# Side-chain preferences at the interface between a minibinder and a peptidase

An arginine on a helix of the target, a peptidase, was the most distinctive feature of this site, placing a positive charge between a group of asparagines and a hydrophobic strand edge. A 74-residue minibinder directed at this surface was varied one mutation at a time, with each mutant made from the best design so far and compared with it. All structures and effects on binding were computed rather than measured.

Target sequence: MTCIAVVKHEDKIYMAGDRGASDDGTILALDAPKVWKIGPYLIGYAGSMDGERIRFNFKPTAPNIKDTDKFMQTRFIKELKEFYNEFWVDTSKDGDLGLIIAVRGEIYEHSSGDMSLSKYMLPYLAMGSGAEYAYGVLYATDKQKNARNRVVQAVNAAIKFNPSCMGPVDIVSL

Starting binder sequence: MKIERDENGNITIIAETEKMLFIAKVAPDAEGIETALVQIIDKKTGKLEMSPYKYEADEEEAIEAIEEDIEDYG

In the starting model, binder residues 50 to 55 ran from a loop into a strand, pairing through their backbone with target V169 and I171. The binder's helix presented E68, D69 and D72 to the target's arginine, R148, and its neighbours N146 and N149.

## The acidic helix and the binder's loops

The main point about D69N, in the binder's helix, was that it left the predicted interaction about the same. D69 had formed a salt bridge with target R148 and a hydrogen bond to target N149. Asparagine kept only the hydrogen bond, and the backbone bond from binder A65 to R148 also disappeared. The charge at this position therefore seemed dispensable, although D69 was retained.

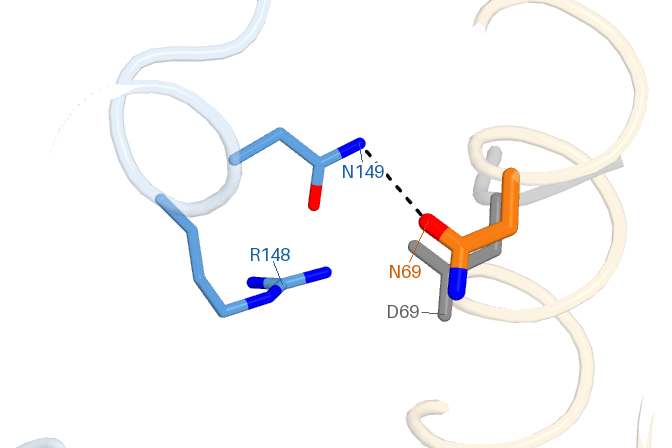
Close-up of D69N, with the old side chain in gray, the new one in orange, and target R148 and N149 in blue. Throughout, dashed lines are the polar contacts of just the one model drawn; some don't hold up in repeat predictions, and the text doesn't count them.

S51D, in the loop before the pairing strand, was a large loss for predicted binding. Serine had rested against target I159 while making a backbone hydrogen bond to target N156. The mutant could not be placed reliably on the target, possibly because a larger, charged side chain was hard to accommodate beside a hydrophobic isoleucine.

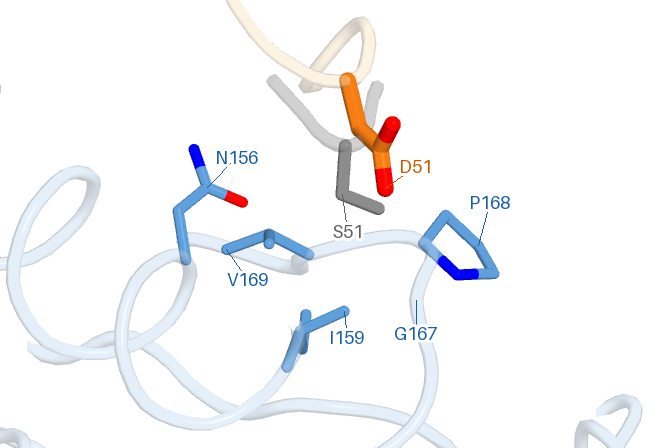
S51D with target N156, I159, G167, P168 and V169.

Swapping in P52V at the next loop position made the design a much weaker binder in the predictions. Proline had shared a backbone hydrogen bond with target V169, whereas the mutant had no dependable binding mode. Valine can offer the same carbonyl, so the proline ring probably mattered by holding the backbone in a shape suited to pairing.

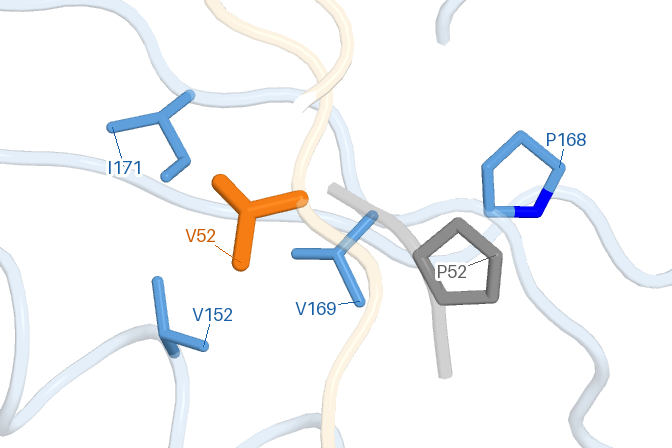
P52V laid onto the earlier design's pose, with target V152, P168, V169 and I171.

Between the best design so far and the E31D mutant, altered in a separate loop, neither was clearly the better predicted binder. Glutamate had formed a salt bridge with target R55, and the shorter aspartate made no lasting contact. That bridge apparently contributed little, and E31 stayed.

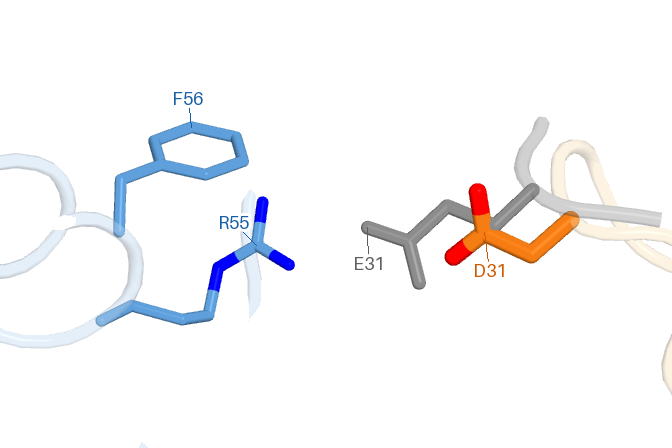
E31D with target R55 and F56.

Against the target, the helix mutant D69L was predicted to perform far worse than the best design so far. Leucine could reproduce neither the salt bridge to target R148 nor the hydrogen bond to target N149, and no convincing complex emerged. Since asparagine had been tolerated, the likely problem was replacing a compact hydrogen-bonding group with hydrocarbon in polar surroundings.

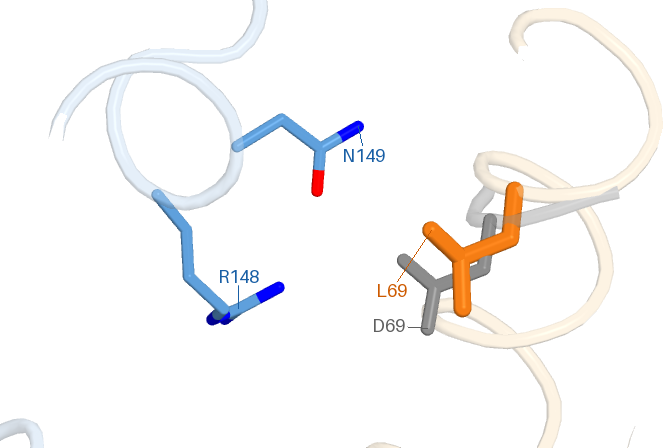
D69L with target R148 and N149.

The essential result for D72H, a turn further along the helix, was a weaker modelled interaction. Aspartate had hydrogen-bonded to target N146 and N149. Histidine instead lay against target Q153 and bonded to it, while binder D69 lost its bond to N149. The new contacts seemed a poor exchange for the polar network around N149, and the mutation was dropped.

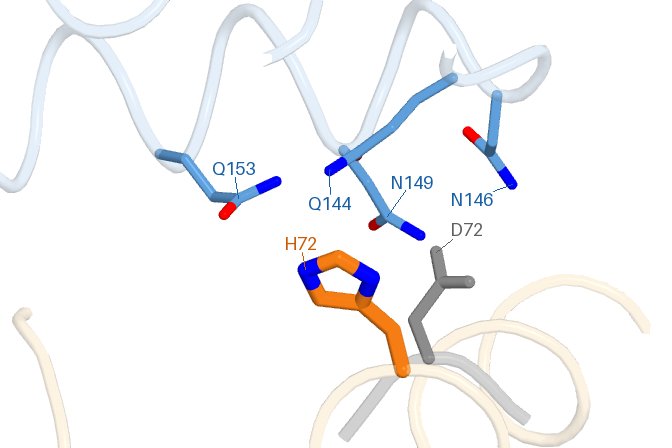
D72H with target Q144, N146, N149 and Q153.

## Around the target's arginine

A65K, in the binder's helix, was roughly neutral for computed binding and was not kept. Lysine preserved alanine's backbone hydrogen bond to target R148 and added packing against that residue, but it also brought a positive charge close to the arginine. Favorable packing and repulsion may have cancelled.

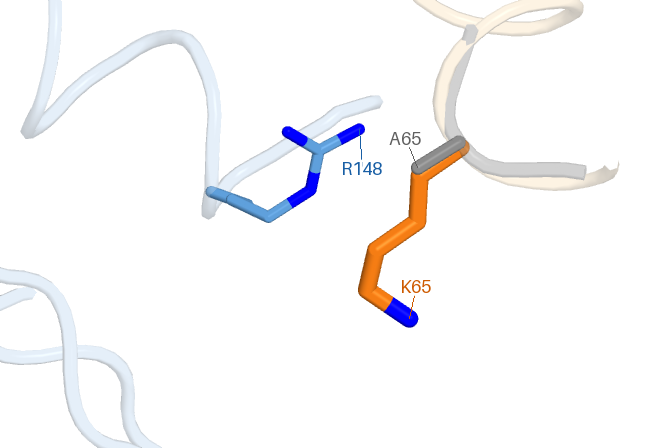
A65K beside target R148.

Introducing Y53E into the pairing strand left an about equally good predicted binder. Tyrosine had packed against target V152, V169 and I171. Glutamate still touched V152 and I171 and gained a salt bridge with target R148, but binder M50 and S51 lost their packing on target N156 and I159, respectively. An electrostatic gain plausibly offset the reduced packing, and Y53 remained.

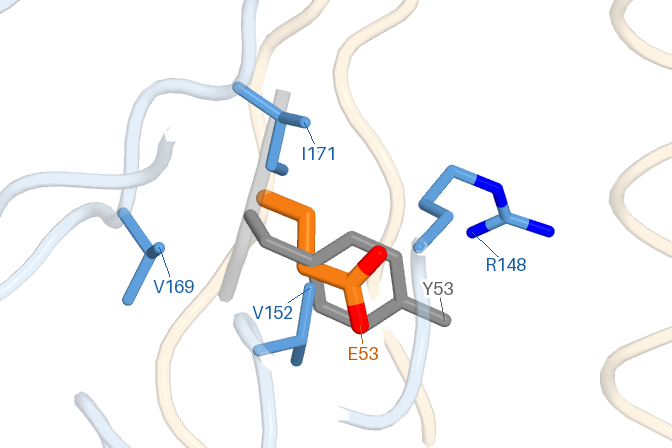
Y53E with target R148, V152, V169 and I171.

Of the best design so far and the helix mutant E68D, neither emerged as the better binder in the calculations. The shorter side chain kept the hydrogen bond to target N146 but gave up the salt bridge with target R148. As with D69N, an individual bridge to the arginine appeared expendable, perhaps because a neighbouring acid remained. E68 was left in place.

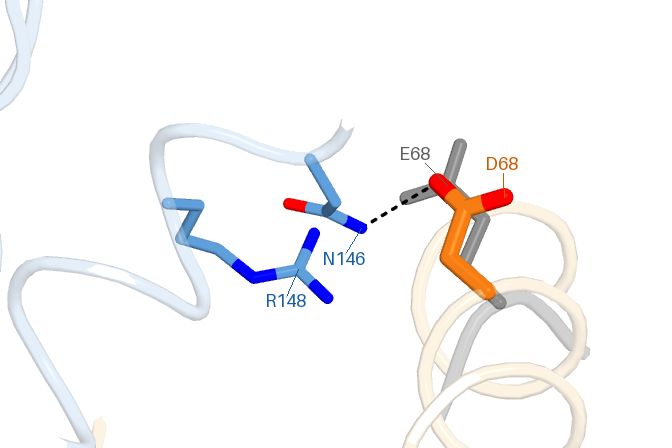
E68D with target N146 and R148.

## The pairing strand and the loop leading into it

The strand mutant Y55F was predicted to perform better against the target than the best design so far, and it was carried forward. Both rings packed against target I171, so the contacts did not explain the difference. One possibility was that removing the hydroxyl avoided the cost of partly burying a polar group without a partner.

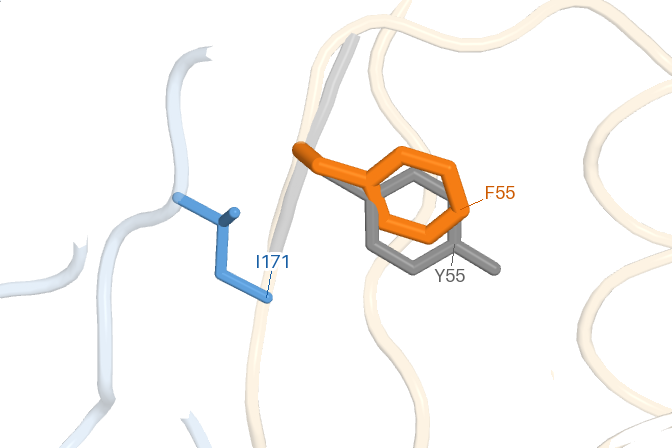
Binder mutation Y55F beside target I171.

What mattered about P52F was that it greatly weakened the predicted interaction. Where proline had supported the loop's backbone bond to target V169, phenylalanine gave no trustworthy arrangement of the complex. Hydrophobic replacements of quite different sizes had now fared alike, which pointed more to a need for proline's constrained backbone than to bulk alone.

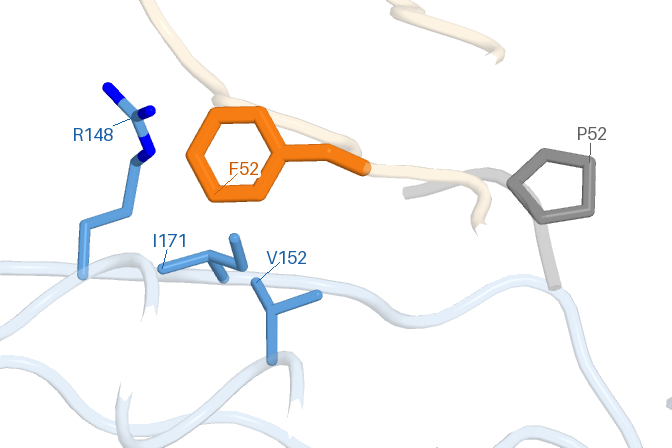
P52F laid onto the earlier design's pose, with target R148, V152 and I171.

M50Y, in the same loop, was a heavy loss for modelled binding. Methionine and tyrosine both lay against target N156, leaving no obvious cause in the contacts. A flexible chain may have fitted this spot more easily than a broad, rigid ring, and M50 was retained.

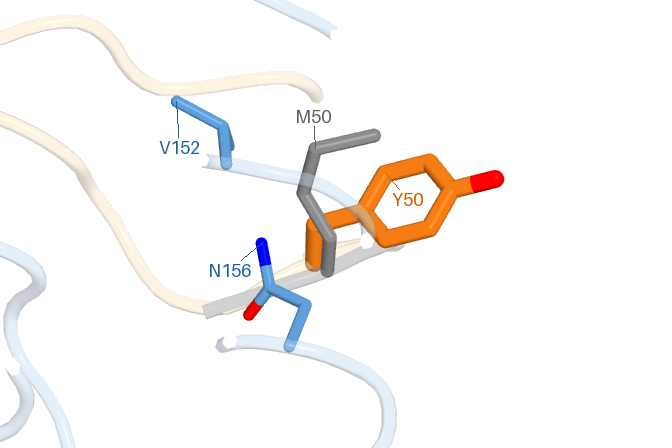
M50Y with target V152 and N156.

Swapping in S51A made the design a stronger predicted binder, and this loop mutation was kept alongside Y55F. The backbone hydrogen bond to target N156 persisted, while the packing against target I159 was lost, so no added contact accounted for the gain. Taken with S51D, the result suggested a preference for a small, nonpolar residue that costs little to remove from water.

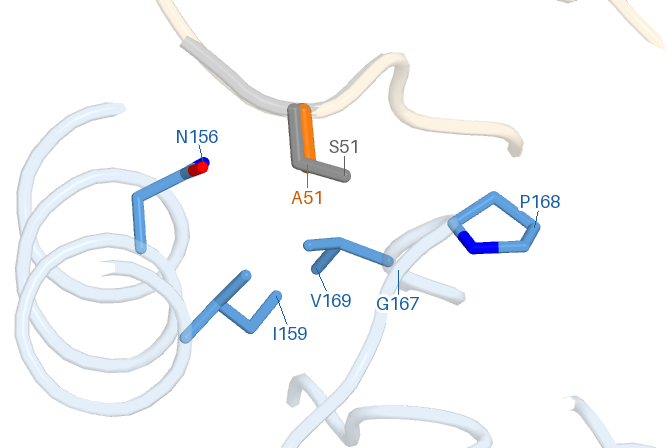
S51A with target N156, I159, G167, P168 and V169.

## Where the binder's helix and strand meet the target

Of the best design so far and the helix mutant D69H, the former was by far the better predicted binder. Histidine only grazed target N149, losing aspartate's hydrogen bond there and its salt bridge with target R148. Binder D72 also lost a hydrogen bond it had by then formed with target Q144, and binder Y73 came away from target N149 and Q153. Although binder F55 gained contact with R148, the bulkier ring at position 69 appeared to unsettle this part of the helix.

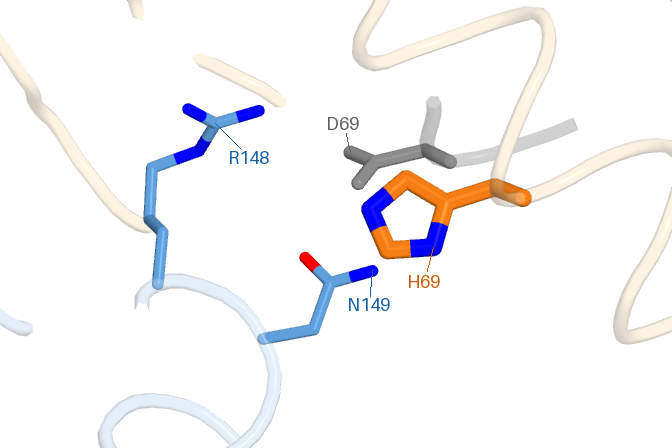
D69H with target R148 and N149.

Against the target, the strand mutant F55L performed worse in the predictions than the best design so far. Phenylalanine had packed against target I171, whereas leucine merely brushed that residue and target R148. Hydrophobicity alone seemed insufficient without the reach and flat face of the ring, and F55 stayed.

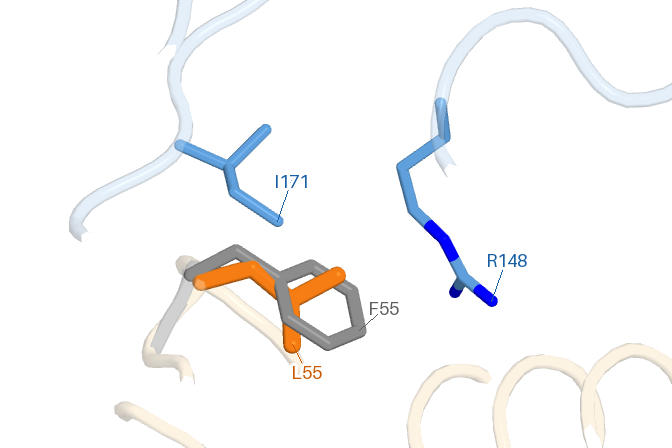
Binder mutation F55L with target R148 and I171.

The finding for A65L, in the helix, was that it strengthened the computed interaction, and it was adopted. Leucine packed against target R148 in place of alanine's backbone hydrogen bond, and binder F55 gained contacts with target Y14, R148 and V172. Lysine had also reached the arginine, without benefit, so leucine probably supplied packing free of charge repulsion. It may also have helped to seat the phenylalanine.

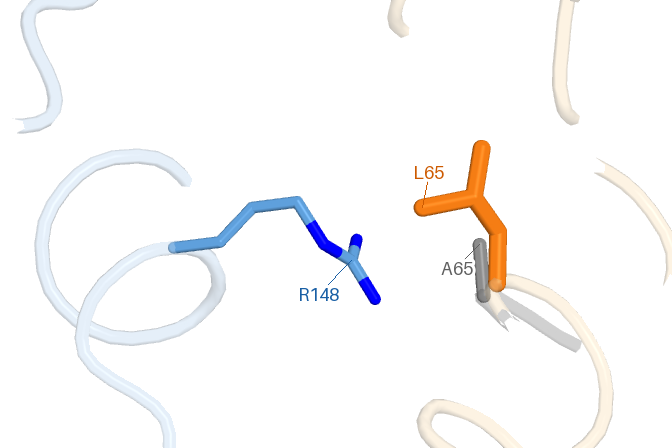
A65L beside target R148.

## The interface as a whole

The best design overall combined Y55F, S51A and A65L. It was predicted to bind far better than the starting design, and its interface was modelled with confidence.

Final binder sequence: MKIERDENGNITIIAETEKMLFIAKVAPDAEGIETALVQIIDKKTGKLEMAPYKFEADEEEAIELIEEDIEDYG

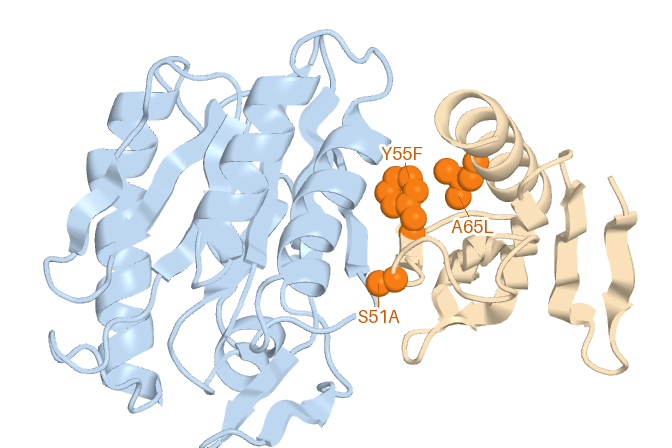
The whole final complex, with the target in pale blue, the binder in pale orange, and the side chains changed by S51A, Y55F and A65L as orange spheres.

The predictions favored a binder that paired its backbone with target V169 and I171 through positions 52 and 54, approached by a loop with flexible methionine at 50, small alanine at 51 and proline at 52. Phenylalanine was preferred to tyrosine or leucine at binder position 55, where it finally lay against target Y14, R148, I171, V172 and S173. Position 65 did best with an uncharged aliphatic side chain long enough to pack against R148.

Along the binder's helix, the predictions favored compact hydrogen-bonding partners for target N149, namely aspartate or asparagine at 69 and aspartate at 72. Salt bridges from binder positions 31, 68 and 69 could each be given up singly, and position 53 accepted glutamate as well as tyrosine. The changes to avoid, by these predictions, were tyrosine at 50, aspartate at 51, loss of the proline at 52, leucine or histidine at 69, and histidine at 72.